User: A tyrosine near the N-terminus of Fumarase D, from Enterobacterales, meets both chains of a modelled antibody Fv. What surrounds it?

Target: MKYSDTFMRQHEEMCQVVGNIVFALAEAGHDSHRENIVAVLRNELAEPGKWEPDQVLYLQLAIDLLNARQG

Starting antibody: VH: EVQLVESGGGLVQPGGSLRLSCVASGFTFSDSDMNWVRQAPGKGLEWLSYISSSGDKIYYADSVKGRFTISRDNAKNSMYLQMNSLRAEDTAVYYCVRESLTTSSYEDYGSRFSWGQGTLVTVSS VL: DIVMTQSPLSLPVTPGEPASISCRSSQSVVLGMPMQVDWYLQKPGQSPQLLIYLTSYRASGVPDRFSGSGSGTDFTLKISRVEAEDVGVYYCMQSMETITFGQGTRLEIK

Here is the predicted structure of the unmutated complex.
Amino acid sequence: MKYSDTFMRQHEEMCQVVGNIVFALAEAGHDSHRENIVAVLRNELAEPGKWEPDQVLYLQLAIDLLNARQG
Amino acid sequence: EVQLVESGGGLVQPGGSLRLSCVASGFTFSDSDMNWVRQAPGKGLEWLSYISSSGDKIYYADSVKGRFTISRDNAKNSMYLQMNSLRAEDTAVYYCVRESLTTSSYEDYGSRFSWGQGTLVTVSS
Amino acid sequence: DIVMTQSPLSLPVTPGEPASISCRSSQSVVLGMPMQVDWYLQKPGQSPQLLIYLTSYRASGVPDRFSGSGSGTDFTLKISRVEAEDVGVYYCMQSMETITFGQGTRLEIK
Repeated sequence: MKYSDTFMRQHEEMCQVVGNIVFALAEAGHDSHRENIVAVLRNELAEPGKWEPDQVLYLQLAIDLLNARQG
Repeated sequence: EVQLVESGGGLVQPGGSLRLSCVASGFTFSDSDMNWVRQAPGKGLEWLSYISSSGDKIYYADSVKGRFTISRDNAKNSMYLQMNSLRAEDTAVYYCVRESLTTSSYEDYGSRFSWGQGTLVTVSS
Repeated sequence: DIVMTQSPLSLPVTPGEPASISCRSSQSVVLGMPMQVDWYLQKPGQSPQLLIYLTSYRASGVPDRFSGSGSGTDFTLKISRVEAEDVGVYYCMQSMETITFGQGTRLEIK
């Protein structure tokens, strides 16, 4: 498999965001169902100015990918 | 403003060689991956080669592997394509294509790729 | 390599009517991520210009009569009302691996 460094950085950052959410859900005593992860991502995006522009990209992309179940 | 200017195209006989250049401006070239894409007259787009920002990762399409060599010189903001053993089917417009996500919001994802205007290579007797 | 297959390859359209272009990828997943496609328009004598990225998001300055959708291996570009300026060749593209393009769909006014 041949991946660009641009794509790999995007993939790694997005996986890191989702992984941190899974750990936070576990710490709060919640299951890591897809719907729970998406809900956390949406709540984070709803807070104005909380995230840097590139982090907003990774949060939104993660939502899109988690909702695309039959991929 | 991102600018990519290809040069070095022209008429060459089959079996000949040609070196294309792409000069970049308006962004930090050393932070960008780069690609070559070509389009034969009346035909579709064909990816040819990739080089990472540091030059340590290089890929080729099977159609050009062994005949074409991609390189870059970050001090000169330039990328090159050395084309050897040219054939009539290599006749095409050759595009320099920047690949990078240096400022990342969701809206900026659409600018991940930037295209030059292309340079024409004609391989003919 | 991921193969992108477009249909139709030629699309004559009456102005004001809708148009639809399909793209099928040979894979539905890359590194655990669902396949995403970009759509480009190449007008005569020009470099390709981005219309749609990440399957469904319009690039800056692209009119809302252009829309993209799809999931799995099946992706669609729709133009709700074709205008004369929409003439050109449309390409779907994936860039999750080494870049590959569909064959192109030539849209013409009839």

Advisor: That is the target's Tyr3, in a loop leading into a helix. A second helical stretch carries Leu57, Leu61, Asp64 and Leu65. I mark antibody residues HC (heavy chain) or LC (light chain), numbered sequentially along each chain; unmarked residues are the target's. Every structure and shift in binding here comes from computation, not experiment. Each mutant is built on the baseline, the best design so far, and compared with it.

User: What do HC D33V and LC Y57F do?

Advisor: HC Asp33 hydrogen-bonds to Thr6 and the backbone of Asp5 and Thr6, while LC Tyr57 hydrogen-bonds to Asp64. The mutant is a far poorer predicted binder, with no reliable placement on the target. Both changes remove hydrogen-bonding groups, so either could be responsible.

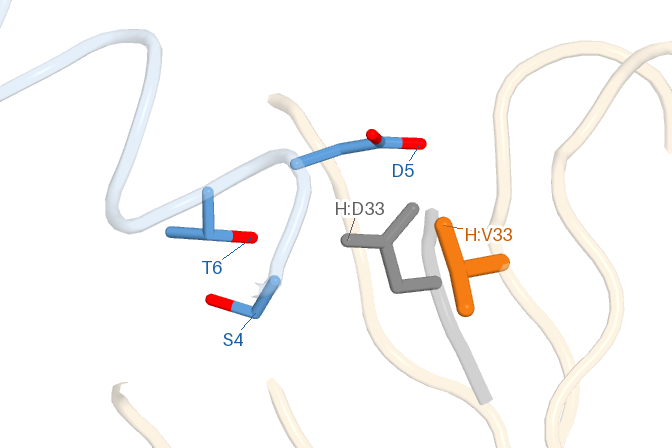
HC D33V beside Ser4, Asp5 and Thr6, with the old side chain gray, the new one orange and target residues blue. Here and below, any dashes link polar atoms that lie close in one sampled model; the discussion ignores those that don't recur across predictions.

User: And HC L101I with HC S104D?

Advisor: In CDR-H3, HC Leu101 rests against Leu57 and HC Ser104 grazes Pro53. By the model, binding becomes less likely. The isoleucine meets Thr6, Gln10 and Tyr58 instead, and the aspartate finds no lasting partner. Branching nearer the backbone may redirect the packing, though the added charge could also matter.

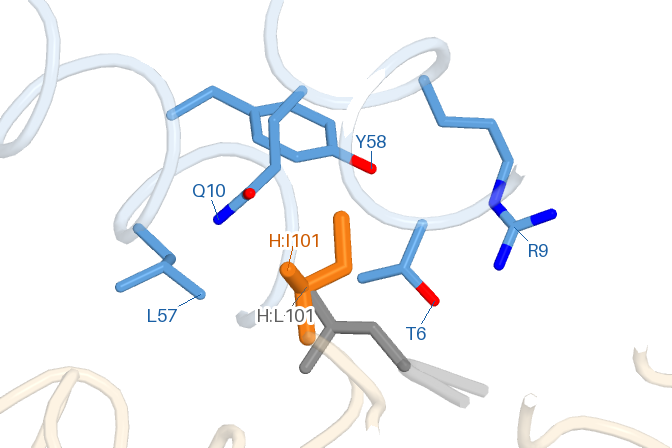
HC L101I among Thr6, Gln10, Leu57 and Tyr58.

User: How about HC Y59D and LC P34F?

Advisor: HC Tyr59 lies against Lys2 and hydrogen-bonds to the Tyr3 backbone; LC Pro34 touches Leu65. This pair is much less likely to bind, by the model, and no dependable arrangement emerges. Aspartate probably lacks the tyrosine's reach, and phenylalanine may crowd CDR-L1.

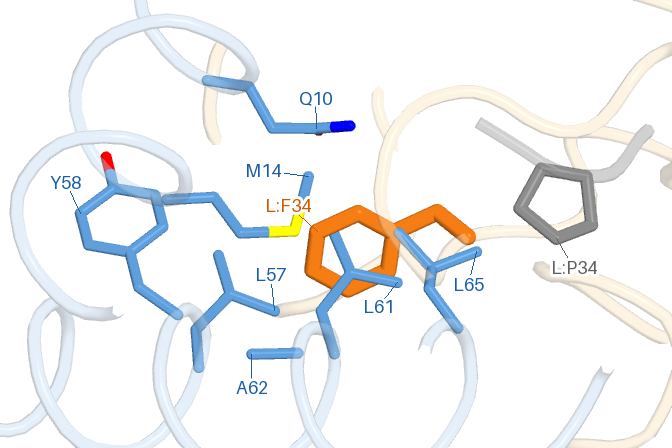
LC P34F laid onto the baseline pose, near Met14, Leu61 and Leu65.

User: What happens with HC L101P and HC Y109T?

Advisor: Both original residues contact Leu57, and HC Tyr109 also covers Gln10. The result is a poorer predicted binder. Proline only brushes Thr6 and Arg9, and threonine holds no steady contact, suggesting that these smaller residues cannot span the two helices.

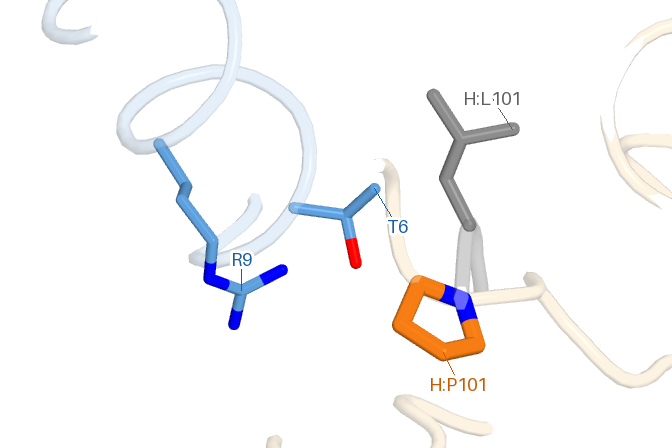
HC L101P near Thr6 and Arg9, with the baseline laid onto the mutant's pose.

User: HC K57I together with LC E97K?

Advisor: HC Lys57 forms a salt bridge with Asp5 and a hydrogen bond to the Tyr3 backbone; LC Glu97 leans on Tyr3. The model finds binding far less likely and cannot place the antibody confidently. Isoleucine cannot pair with Asp5, and the new lysine might repel Lys2.

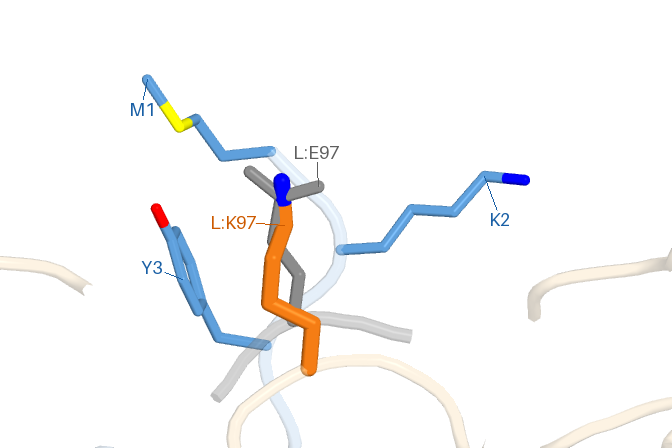
LC E97K beside Met1, Lys2 and Tyr3.

User: What about HC E99Q and HC S105Y?

Advisor: HC Glu99 hydrogen-bonds to Ser4 and holds Thr6 through packing and a backbone hydrogen bond; HC Ser105 skims Pro53 and Leu57. These changes make a much poorer predicted binder. Glutamine keeps only the Ser4 bond, and tyrosine gains no stable contact. The antibody shifts, and LC Tyr57 loses its bond to Asp64. Releasing Thr6 may contribute.

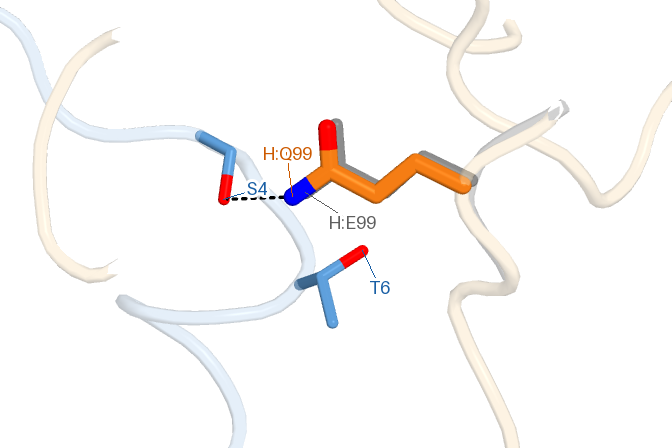
HC E99Q near Ser4 and Thr6, with the baseline laid onto the mutant's pose.

User: Suppose HC S105Y comes with HC Y106A.

Advisor: Next to the lightly engaged HC Ser105, HC Tyr106 lies across Leu57 and Gln60 and hydrogen-bonds to Asp64. This mutant is less likely to bind, by the model. Neither new residue touches the target consistently, so a ring one position earlier apparently cannot substitute.

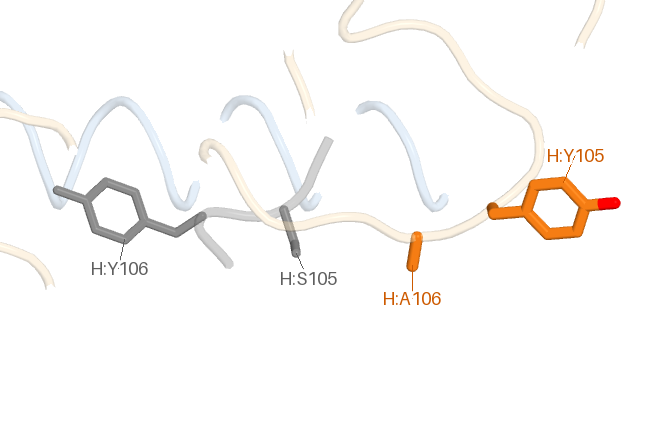
HC Y106A and HC S105Y, with the baseline laid onto the mutant's pose and no target residue close enough to draw.

User: How do LC L31F and LC P34S fare?

Advisor: LC Leu31 nestles among Tyr3, Phe7, Met8 and His11, with a backbone hydrogen bond to His11; LC Pro34 meets Leu65. The pair yields a poorer predicted binder. Both positions keep their packing partners, but that bond disappears, LC Val30 leaves Tyr3, and LC Met33 leaves Phe7 and His11. The bulkier ring or the missing proline may reshape CDR-L1.

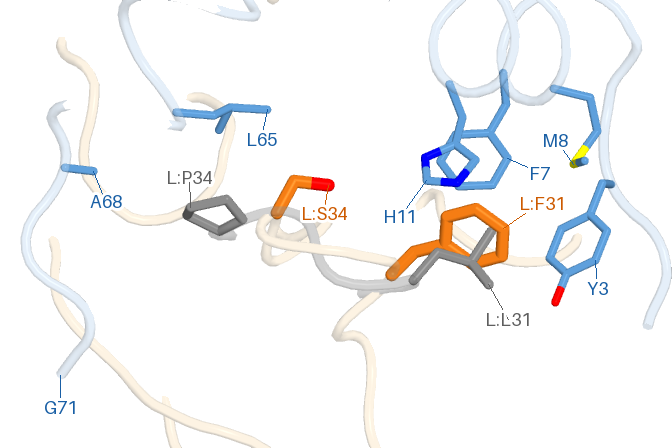
LC L31F and LC P34S with Tyr3, Phe7, Met8, His11 and Leu65.

User: And HC S104I with LC Q36R?

Advisor: HC Ser104 hardly reaches Pro53, and LC Gln36 sits against Leu65. By the model, this mutant is more likely to bind, so it becomes the baseline. Arginine forms a salt bridge with Asp64 and hydrogen-bonds to its backbone, while isoleucine merely grazes Leu57. Elsewhere, HC Tyr59 gains packing with Tyr3 and HC Leu101 with Thr6, though LC Leu31 leaves Phe7. Charge pairing is a plausible reason, but neither change is tested alone.

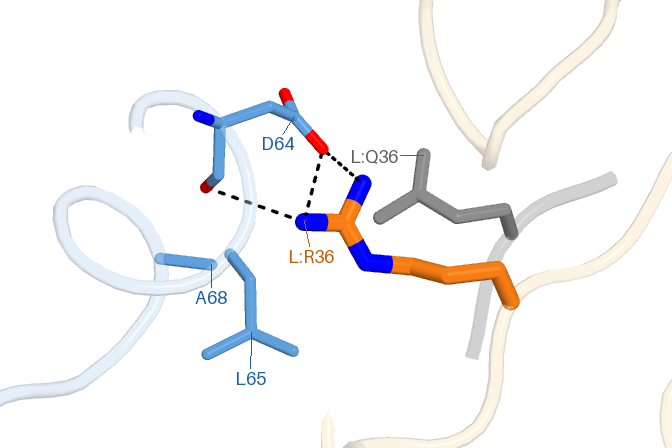
LC Q36R beside Asp64, Leu65 and Ala68.

User: What do LC P34M and LC S95Y do?

Advisor: LC Pro34 contacts Leu65, and LC Ser95 in CDR-L3 brushes Phe7. A far poorer predicted binder results, without a trustworthy bound structure. Losing proline's rigidity could loosen CDR-L1, or tyrosine could be too large for its space.

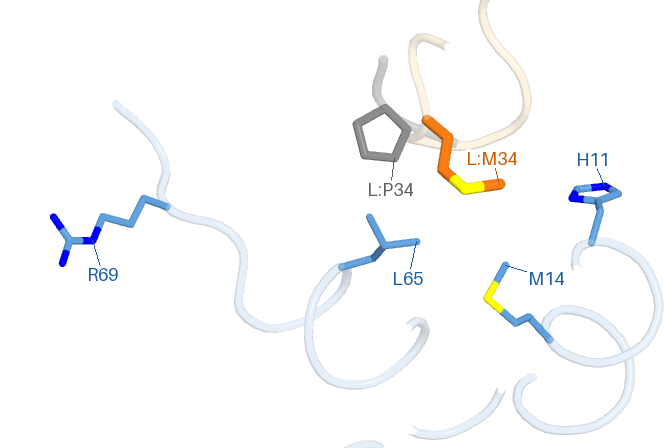
LC P34M among His11, Met14, Leu65 and Arg69.

User: HC S100P plus HC Y109K?

Advisor: HC Ser100 just reaches Thr6. In this baseline, HC Tyr109 hydrogen-bonds to Gln10 and rests on it and Leu61. Binding is much less likely, by the model, which settles on no clear placement. Proline may distort CDR-H3, and lysine lacks the ring's broad packing surface.

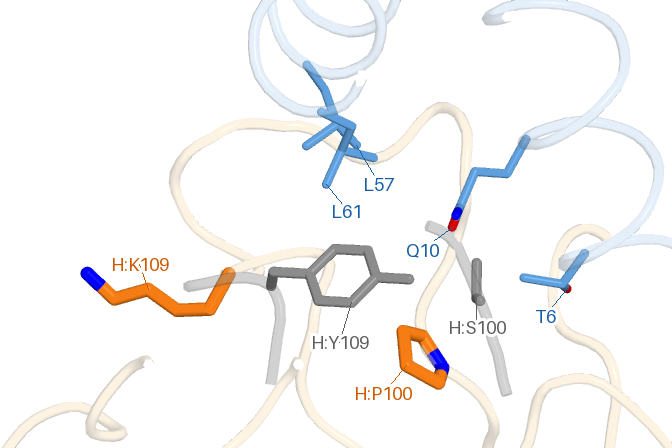
HC Y109K and HC S100P laid onto the baseline pose, near Thr6, Gln10, Leu57 and Leu61.

User: What about HC Y50N and HC E107H?

Advisor: HC Tyr50 in CDR-H2 covers Ser4 and hydrogen-bonds to the Asp5 backbone; HC Glu107 skims Gln60. This is a much poorer predicted binder, and its contacts are unresolved. Asparagine is probably too short to replace the tyrosine, although the histidine may share the blame.

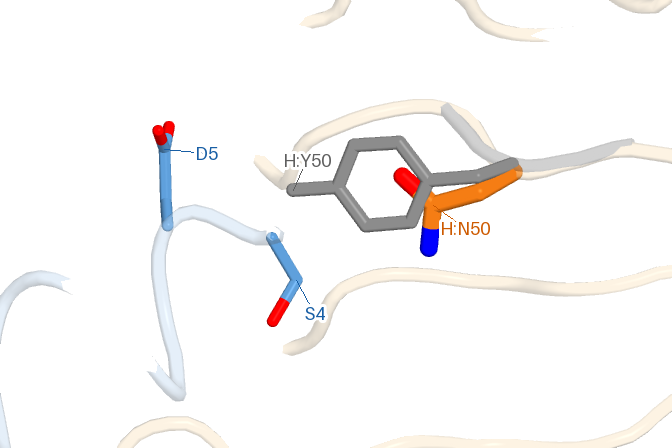
HC Y50N laid onto the baseline pose, beside Ser4 and Asp5.

User: How about HC D33Q with HC K57F?

Advisor: HC Asp33 bonds to the first turn of the helix, at Asp5 and Thr6, while HC Lys57 engages Asp5 and the Tyr3 backbone. The model rates the mutant far less likely to bind and offers no convincing complex. Exposed backbone NH groups at a helix start often suit a carboxylate, so glutamine may fit poorly; phenylalanine also forfeits the salt bridge.

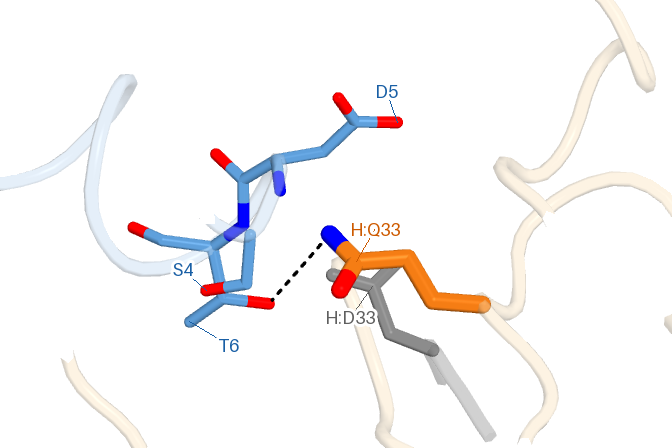
HC D33Q beside Ser4, Asp5 and Thr6.

User: And HC S100T with HC S105N?

Advisor: These serines make only glancing contact, with Thr6 and Leu57 respectively. The mutant comes out a far poorer predicted binder. Threonine still grazes Thr6, asparagine has no steady partner, and some packing is even gained elsewhere. The contacts do not explain this result.

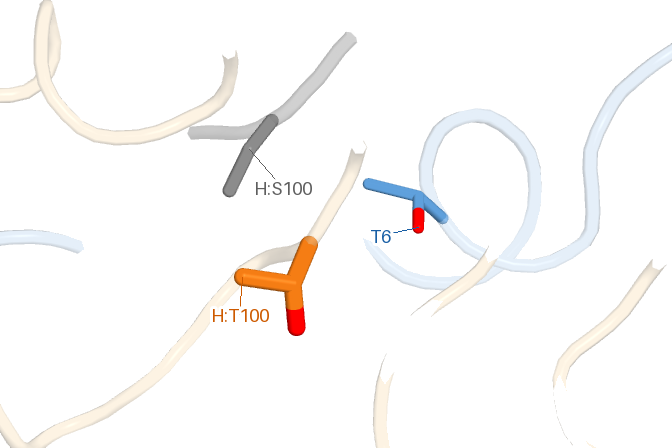
HC S100T beside Thr6.

User: What happens with HC K57H and HC L101Q?

Advisor: HC Lys57 holds Asp5 and the Tyr3 backbone, and HC Leu101 now fits against Thr6, Gln10 and Leu57. By the model, binding is far less likely, with no credible docking. Histidine is shorter than lysine and mostly neutral, and glutamine makes a packing position polar; either might account for it.

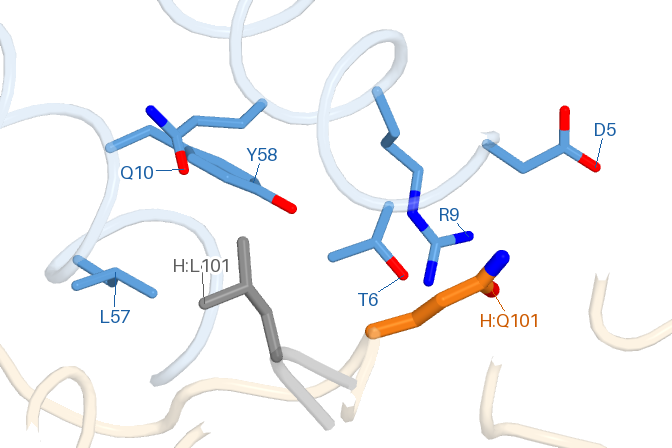
HC L101Q laid onto the baseline pose, among Thr6, Gln10, Leu57 and Tyr58.

User: LC R36Q together with LC Y57K?

Advisor: Both old residues engage Asp64, LC Arg36 by a salt bridge and a bond to its backbone, LC Tyr57 by packing and a hydrogen bond. The mutant is a better predicted binder and becomes the baseline. The restored LC Gln36 returns to Leu65, LC Lys57 takes over the salt bridge, and HC Tyr106 regains its hydrogen bond to Asp64. A positive charge may suit Asp64 better when it comes from CDR-L2.

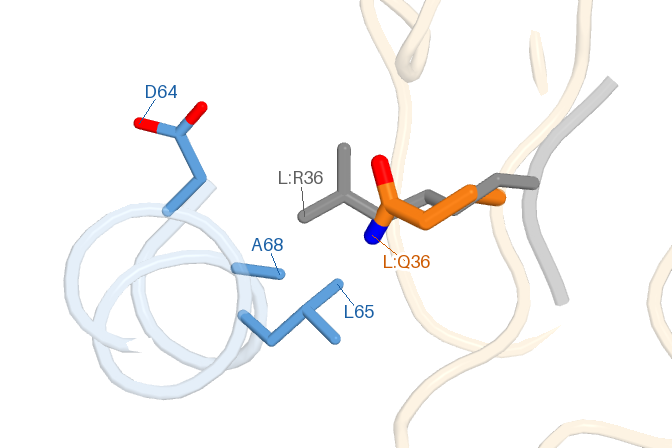
LC R36Q beside Asp64, Leu65 and Ala68.

User: What do HC E99Q and HC S105Y do on this baseline?

Advisor: HC Glu99 still holds Ser4 and Thr6, and HC Ser105 brushes Leu57. The pair again gives a poorer predicted binder, by a smaller margin than before. Glutamine keeps Ser4 but releases Thr6, and tyrosine finds no lasting contact. HC Tyr59 also loses packing with Tyr3, and HC Leu101 with Gln10. The carboxylate may matter, but HC E99Q is never tested without HC S105Y.

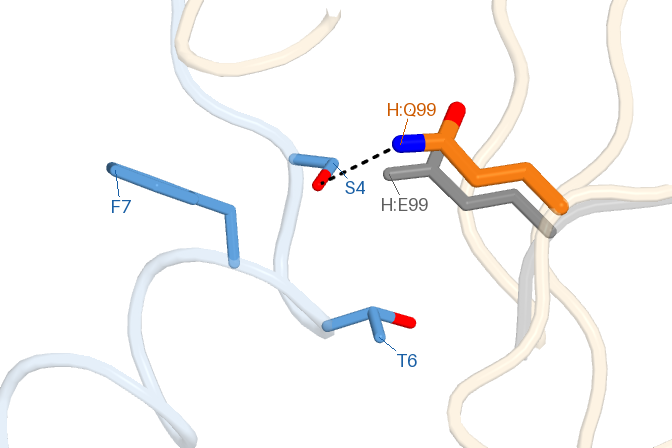
HC E99Q beside Ser4, Thr6 and Phe7.

User: Which design comes out best overall?

Advisor: The one carrying HC S104I and LC Y57K. It is a far better predicted binder than the start, with a moderately confident modelled interface.

Its sequence is: VH: EVQLVESGGGLVQPGGSLRLSCVASGFTFSDSDMNWVRQAPGKGLEWLSYISSSGDKIYYADSVKGRFTISRDNAKNSMYLQMNSLRAEDTAVYYCVRESLTTISYEDYGSRFSWGQGTLVTVSS VL: DIVMTQSPLSLPVTPGEPASISCRSSQSVVLGMPMQVDWYLQKPGQSPQLLIYLTSKRASGVPDRFSGSGSGTDFTLKISRVEAEDVGVYYCMQSMETITFGQGTRLEIK

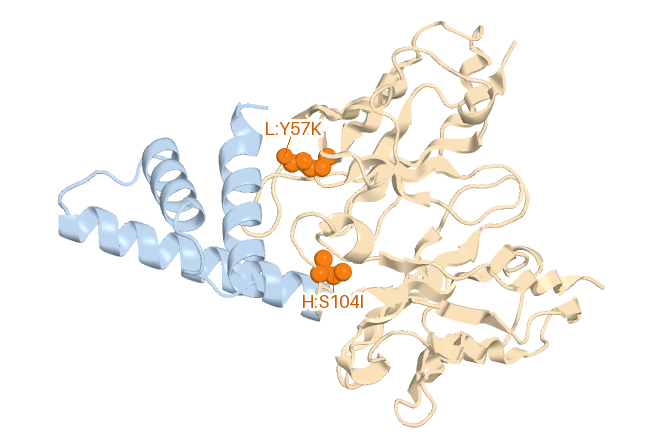
The whole final complex, with the target pale blue, the antibody pale orange, and HC S104I and LC Y57K as orange spheres.

User: So what does this target want from a binder?

Advisor: The predictions favor a precise polar grip on Lys2 through Thr6: carboxylates at HC Asp33 and HC Glu99, tyrosines at HC Tyr50 and HC Tyr59 bonding to the target backbone, and HC Lys57 opposite Asp5. At Asp64 they favor a positive partner, with LC Lys57 in the best design.

Across the helices they favor nonpolar and aromatic packing from HC Leu101, HC Tyr106 and HC Tyr109, and from LC Leu31, LC Met33 and LC Pro34. HC Ile104 is retained, though its contribution is unclear.

Because the changes come in pairs, individual preferences remain inferences. Still, the predictions argue against stripping charges or hydrogen bonds from the polar grip, shrinking the CDR-H3 tyrosines, replacing LC Pro34, or substituting larger residues for HC Ser100 and HC Ser105.